Target, a DUF433 domain-containing protein from Chloroflexota: MPELKEARALYSTWREQLRSGPVILQEEDEEPWGVILPYRQFRQMQEAPTSHPYITRVPGRRGGRAVIRGTGITVALIARLYKAGDTIDEILESYPHLQPSWIYDAIGYYLDHRDEIEREIQENRLEALSERHHFTVDERGFVHFLASDELD

Starting minibinder: RRYYERADIWVAPNRRRPPTLLETLYIGADEERDMRRVIATIDRALAAGYNVTLRIEPATAADQLQ

All structures and outcomes here are computed predictions rather than measurements, so real binding may differ.

## Variant 1

What does Glu5Leu/Ala29Met/Val52Asn do to the starting binder?

Result: It is predicted to bind much worse, and no reliable complex emerges. Glu5 had formed salt bridges with target Arg80 and Arg125, Val52 lay against target Phe145, and Ala29 made little contact. Losing a charge pairing while making a hydrophobic contact polar could explain the drop. The starting sequence remains the working design.

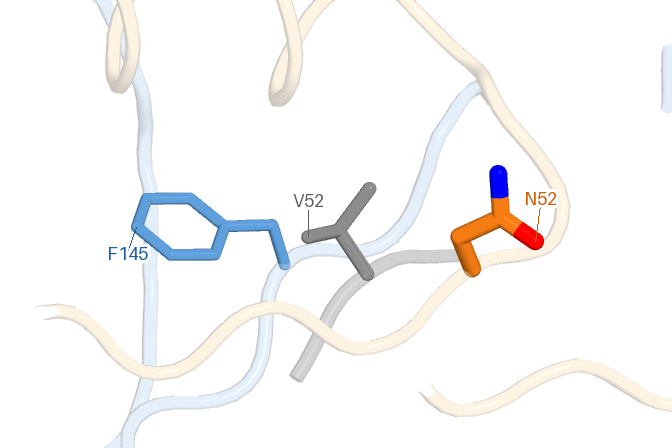
Val52Asn overlaid on the earlier pose near target Phe145, with the old side chain gray, the new one orange and the target blue. These views use one predicted model apiece and draw its polar contacts as dashes; the text follows the consensus of the predictions, so the two can differ.

## Variant 2

How does Glu31Ala fare on its own?

Result: Predicted binding is about the same. Glu31, in the binder's first helix, formed salt bridges with target Arg80 and Arg125, whereas alanine only grazes Arg80. Those bridges apparently add little net benefit, perhaps because pairing charges costs them contact with water. The working design keeps Glu31.

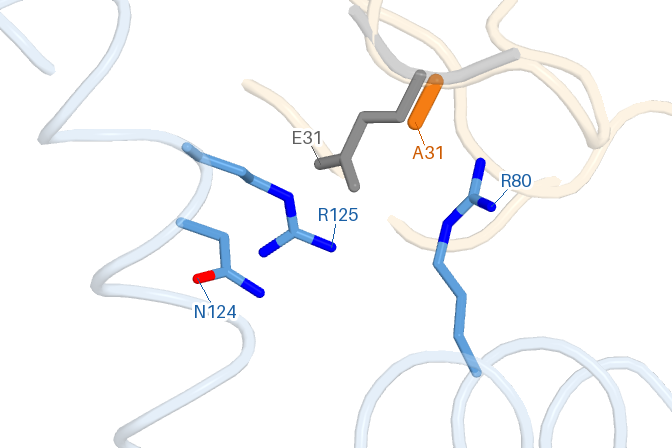
Glu31Ala beside target Arg80, Asn124 and Arg125.

## Variant 3

What follows from Glu31Asp/Asn51Phe/Ile56Ala?

Result: The combination is expected to hurt and is set aside. Asp31 pairs with target Arg80 but no longer with Arg125. Phe51 loses asparagine's contact with target Leu146 and its hydrogen bond to the Ala147 backbone. Ala56 still meets target Arg125, with a smaller side chain. Several modest losses may add up.

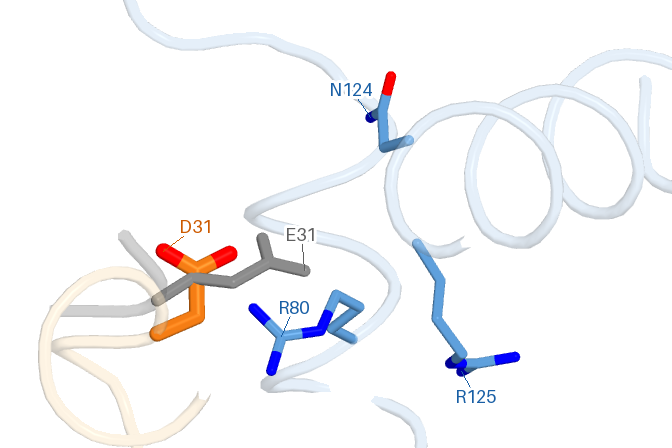
Glu31Asp with target Arg80, Asn124 and Arg125.

## Variant 4

Does Arg16Ser/Ile39Tyr change the prediction?

Result: The modelled interaction gets stronger, and both replacements enter the working design. Tyr39 keeps isoleucine's contacts with target Ala128 and Leu129, and also reaches Arg125, hydrogen bonding to its backbone. A ring tipped with a hydroxyl seems to suit this target helix. Binder position 16 has no lasting contact before or after, so Tyr39 is the likelier cause, though it is not tested alone.

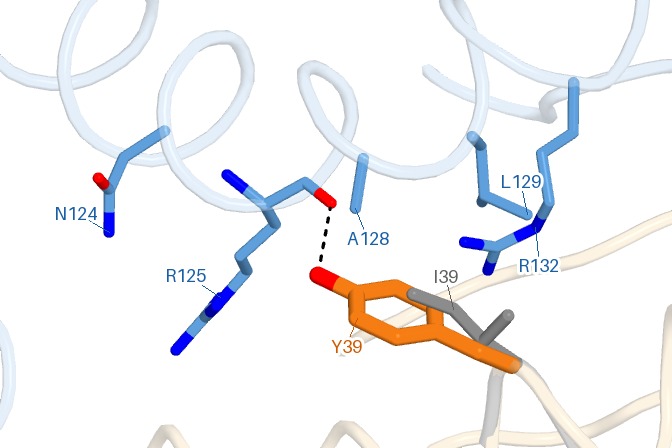
Ile39Tyr near target Arg125, Ala128, Leu129 and Arg132.

## Variant 5

What is the effect of Tyr4Arg/Glu5Trp/Ile42Val?

Result: It is predicted to improve binding, and all three replacements are carried forward. On the binder's first strand, Arg4 trades packing against target Leu81 and Ala84 for a salt bridge with Asp86. Trp5 gives up glutamate's salt bridges and spreads across target Arg80, Lys83, Ala84 and Arg125, where the long basic side chains offer surface for a ring. Val42 retains contact with target Leu129 and Phe145. The individual contributions cannot be separated.

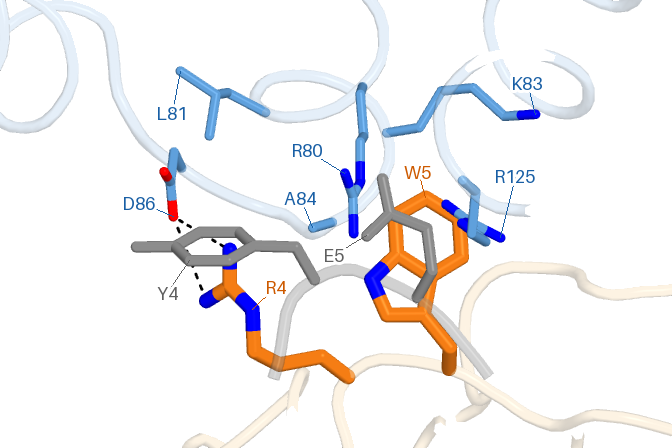
Glu5Trp and Tyr4Arg among target Arg80, Lys83, Ala84, Asp86 and Arg125.

## Variant 6

How does the working design respond to Asn14Ser/Leu54Lys?

Result: Predicted binding falls sharply, with no dependable placement of the binder, and the variant is dropped. Leu54 had paired its backbone with target Val143 and rested its side chain against Leu126 and Phe145. A charge in that hydrophobic patch is the probable trouble, since binder Asn14 hardly reached the target.

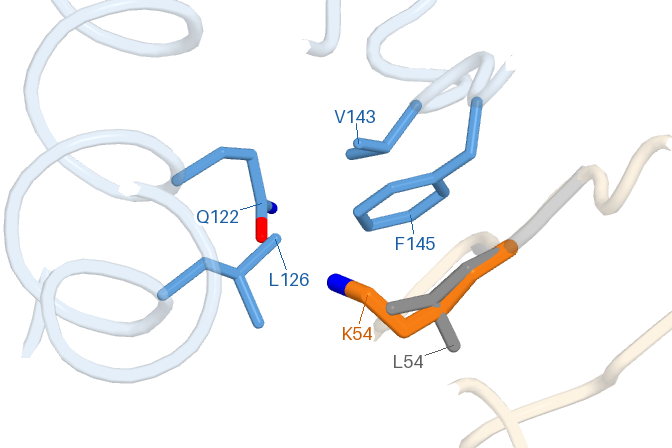
Leu54Lys overlaid on the earlier pose, near target Leu126, Val143 and Phe145.

## Variant 7

What happens with Trp5Gln/Tyr39Leu/Asn51Lys?

Result: The modelled interaction gets much weaker, so none is kept. The binder shifts, and Gln5 offers a hydrogen bond to target Arg125 in place of tryptophan's broad packing. Leu39 touches target Leu129 and His133 but cannot bond to the Arg125 backbone. Lys51 gains a salt bridge with target Glu150, while binder Arg4 loses its own with target Asp86. Removing both rings plausibly outweighs the new contacts.

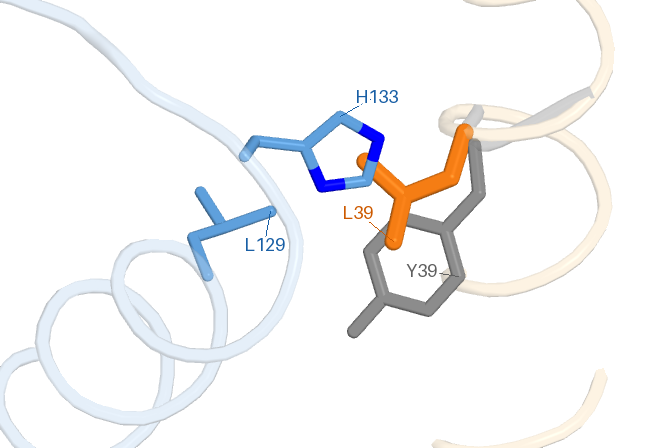
Tyr39Leu near target Leu129 and His133, with the old binder overlaid on the new pose.

## Variant 8

How does Leu54Tyr/Ile56Asp/Glu57Ala compare with the working design?

Result: It is predicted to bind worse and is not adopted. Tyr54 preserves the backbone pairing with target Val143 but loses contact with Phe145. Asp56 adds a salt bridge to target Arg125 and a hydrogen bond to Gln122, while binder position 57 has no stable contact either way. The added polar interactions may not repay the loss of hydrophobic fit.

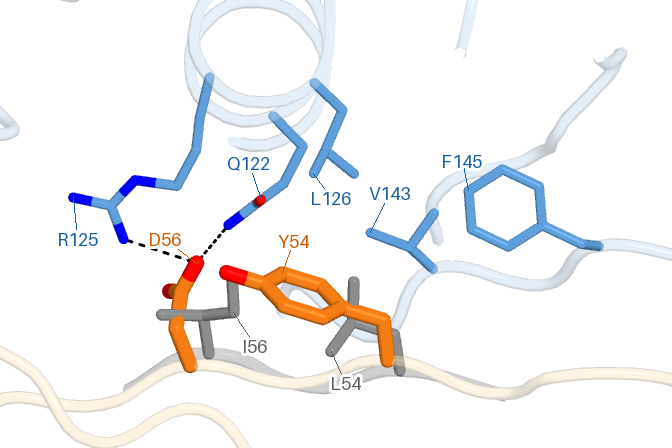
Leu54Tyr and Ile56Asp with target Gln122, Arg125, Leu126, Val143 and Phe145.

## Variant 9

What should be expected of Leu46Pro/Asn51Gln/Thr53Gln?

Result: The set is predicted to impair binding severely and is discarded. The binder docks differently. Pro46 loses leucine's contacts with target His133 and Phe145, and Gln51 disengages. Gln53 still meets target Phe142 but lacks threonine's hydrogen bond to His144. Proline, having no backbone amide hydrogen, may also disturb the binder's helix.

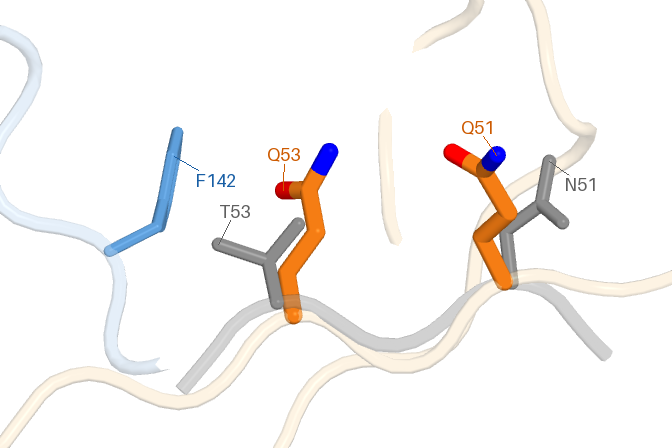
Thr53Gln and Asn51Gln with target Phe142, the old binder overlaid on the new pose.

## Variant 10

Where does Gly49Ser/Asn51Ser lead?

Result: The modelled interaction is essentially unchanged, and the working design stands. Ser49, like glycine, only skims target Ala147. Ser51 loses asparagine's hydrogen bonds to target Ala147 and Glu150, but binder Tyr50 now contacts target Leu146 and pairs with the Ala147 backbone, which may compensate.

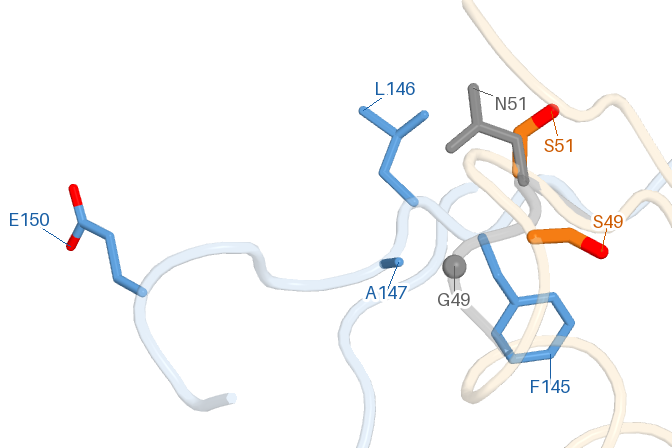
Asn51Ser and Gly49Ser near target Phe145, Leu146, Ala147 and Glu150.

## Variant 11

How does Glu31Pro/Tyr39Lys/Arg55Tyr affect the complex?

Result: It is expected to hurt greatly and is rejected. No trustworthy bound arrangement is found. Previously, Glu31 paired with target Arg80, Tyr39 covered target Ala128 and Leu129, and Arg55 lay against target Phe142. A proline within the helix and a lysine near target Arg125 and Arg132 are both plausible liabilities.

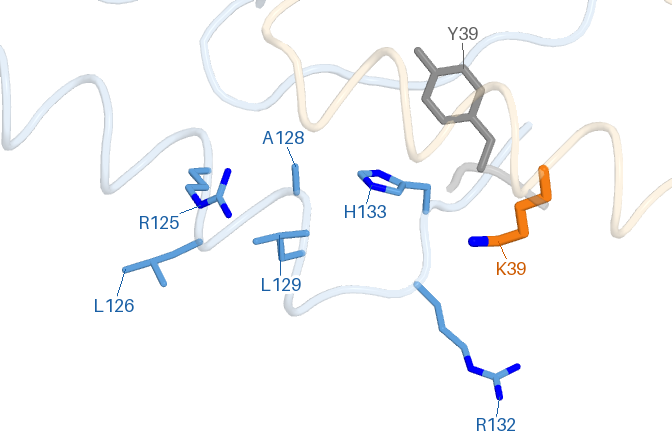
Tyr39Lys with target Arg125, Ala128, Leu129 and Arg132.

## Variant 12

What comes of Arg4Asn/Ile56Asp/Glu57Gln?

Result: This variant is predicted to bind far worse and is left behind. Asn4 touches target Ala84 but forfeits the salt bridge with Asp86. Asp56 again pairs with target Arg125, and Gln57 makes no lasting contact. Binder Trp5, Val42 and Leu54 lose contact with target Ala84, Leu129 and Leu126, respectively, suggesting a looser fit overall.

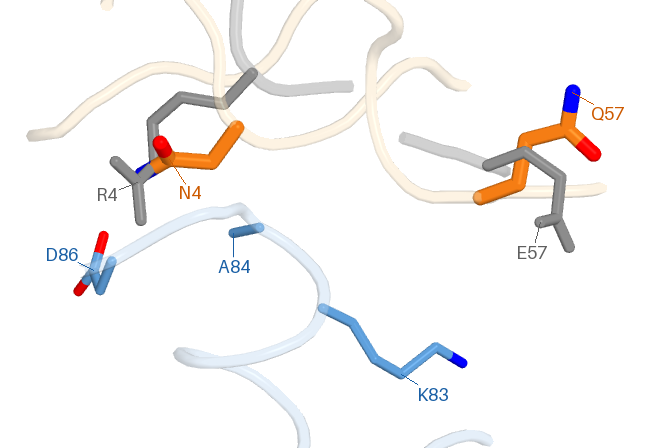
Arg4Asn and Glu57Gln with target Lys83, Ala84 and Asp86.

## Variant 13

What does Glu31Tyr do by itself?

Result: It is expected to help, and it joins the working design. Tyr31 exchanges the salt bridge with target Arg80 for packing against that residue and a hydrogen bond to Arg125. Binder Arg1 also gains contacts with target Gly85 and Asp86. Here the gain belongs to a single replacement. Together with the neutral alanine result, it suggests that this arginine-rich spot rewards a polar ring more than an opposite charge.

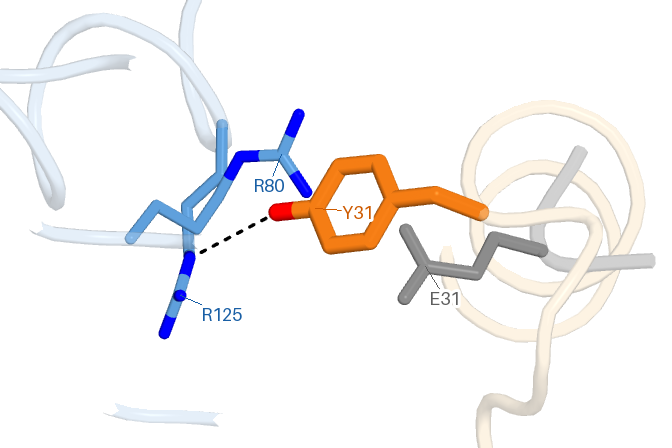
Glu31Tyr beside target Arg80 and Arg125.

## Variant 14

How does Trp5Gln/Arg55Met turn out?

Result: The modelled interaction weakens greatly, and the pair is not kept. The binder can no longer be placed with confidence. Glutamine removes the ring that covered target Arg80, Lys83, Ala84 and Arg125. Methionine might still rest on target Phe142, but its side chain cannot reproduce arginine's hydrogen bond to the Arg140 backbone. Either loss could matter.

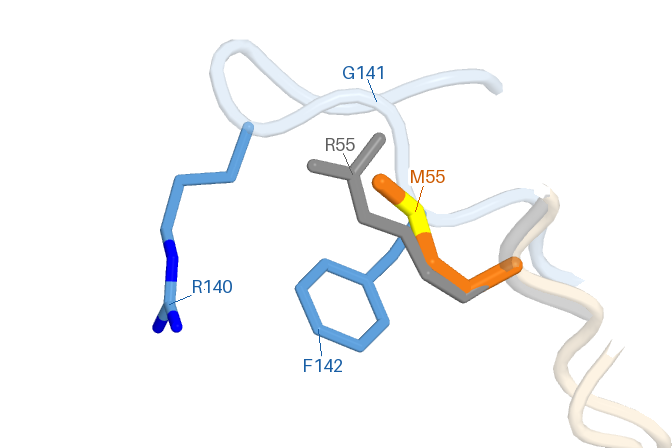
Arg55Met overlaid on the earlier pose, near target Arg140, Gly141 and Phe142.

## Variant 15

What is the outcome of Arg15Trp/Tyr39Asn/Arg55Gln?

Result: It is predicted to impair binding, so the working design stays. Trp15 loses arginine's salt bridge and hydrogen bond with target Glu150. Asn39 keeps the bond to the target Arg125 backbone and the contact with Leu129, but leaves Ala128. Gln55 holds target Phe142 without bonding to Arg140. These partly preserved contacts may explain why the drop is milder than in other variants replacing Tyr39 or Arg55.

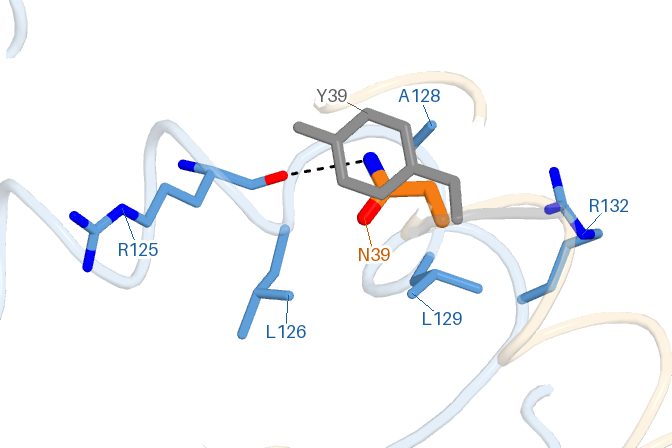
Tyr39Asn near target Arg125, Ala128 and Leu129.

## Variant 16

How does the binder fare with Tyr31Asp/Tyr39Glu?

Result: It is predicted to bind much worse, and both tyrosines are retained. Asp31 forms a salt bridge with target Arg80 but loses the ring's packing and the hydrogen bond to Arg125. Glu39 keeps only the contact with target Leu129. Although acids look complementary to this basic surface, they appear to be poor substitutes for the rings.

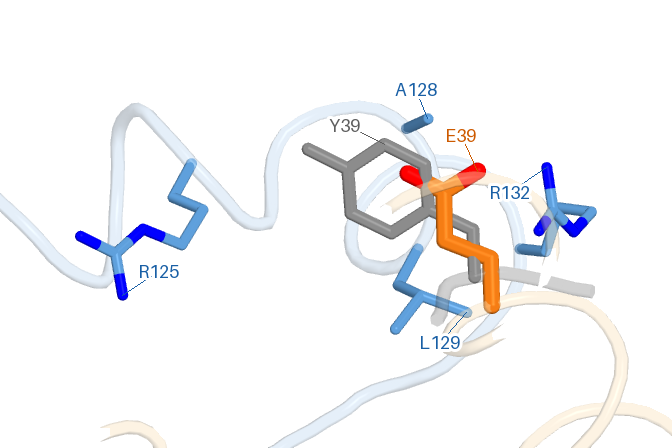
Tyr39Glu with target Arg125, Ala128, Leu129 and Arg132.

## Variant 17

What does the prediction say about Val42Thr/Arg55Asp?

Result: The pair is expected to hurt badly and is dropped. The binder's position becomes uncertain. Threonine is about the size of valine but brings a hydroxyl to where Val42 met target Leu129 and Phe145. Aspartate lacks arginine's reach across target Phe142, and its side chain cannot donate a hydrogen bond to the Arg140 backbone. Both may contribute.

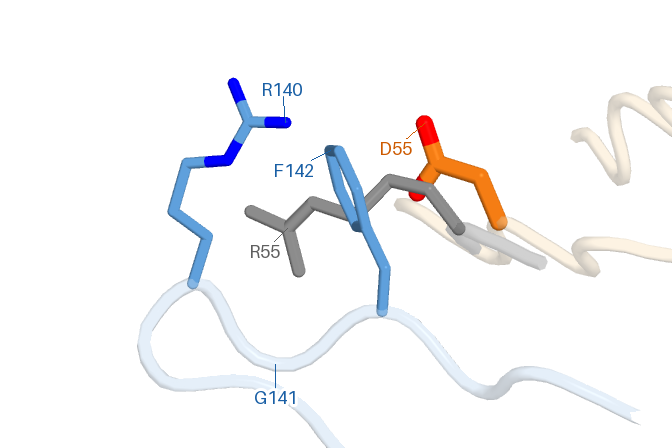
Arg55Asp with target Arg140, Gly141 and Phe142.

## Variant 18

What effect does Asn14Asp/Leu54Met have?

Result: Predicted binding stays about level, and neither replacement is adopted. Binder position 14 still just brushes target Glu150. Met54 maintains the backbone pairing with target Val143 and nestles against Val143 and Phe145. Compared with the lysine and tyrosine variants, this suggests that the site prefers a nonpolar side chain of roughly leucine's size.

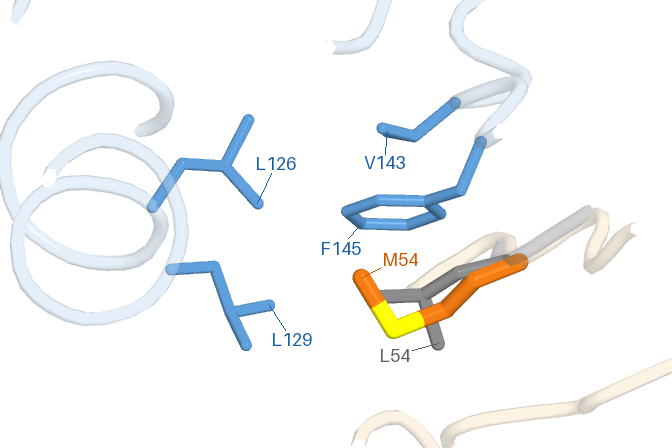
Leu54Met among target Leu126, Leu129, Val143 and Phe145.

## The final design

The best design is variant 13, which carries Tyr4Arg/Glu5Trp/Arg16Ser/Glu31Tyr/Ile39Tyr/Ile42Val and is predicted to bind far better than the starting binder, with a confidently modelled interface.

Final sequence: RRYRWRADIWVAPNRSRPPTLLETLYIGADYERDMRRVYATVDRALAAGYNVTLRIEPATAADQLQ

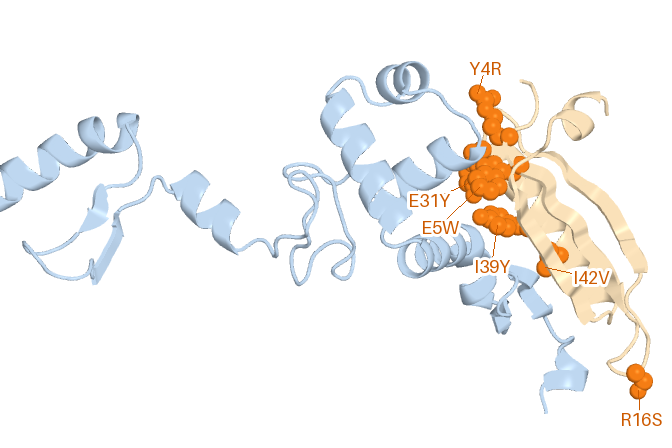
The whole final complex, with the target pale blue, the binder pale orange and the side chains that differ from the start as orange spheres.

## What this target wants

The predictions favor aromatic side chains against the target's basic helical surface around Arg80 and Arg125: tryptophan at binder position 5 and tyrosines at 31 and 39, where the hydroxyls can add hydrogen bonds. Only Tyr31 is isolated by a single replacement, but every variant that removes one of these rings is predicted to bind worse. In the favored design, charge pairs flank this surface, with binder Arg1 and Arg4 meeting target Asp86, binder Arg15 meeting target Glu150, and binder Asp43 meeting target Arg132.

The rest of the modelled interface is built around a strand pairing, in which binder Val52 and Leu54 bond to the backbone of target Phe145 and Val143. Here the predictions favor nonpolar side chains at binder positions 42, 46, 52, 54 and 56, with leucine or methionine at 54. They also favor keeping Thr53 and Arg55, which both lie against target Phe142 and make hydrogen bonds nearby. Binder positions 14, 49 and 51 appear to tolerate some small polar replacements.

The predictions disfavor acids in place of the tyrosines or at binder positions 55 and 56, polar groups facing the hydrophobic patch around target Phe145, and proline in the contacting helix, although all of this evidence comes from combined replacements. A new salt bridge is no assurance of better predicted binding, particularly when packing is lost along with it.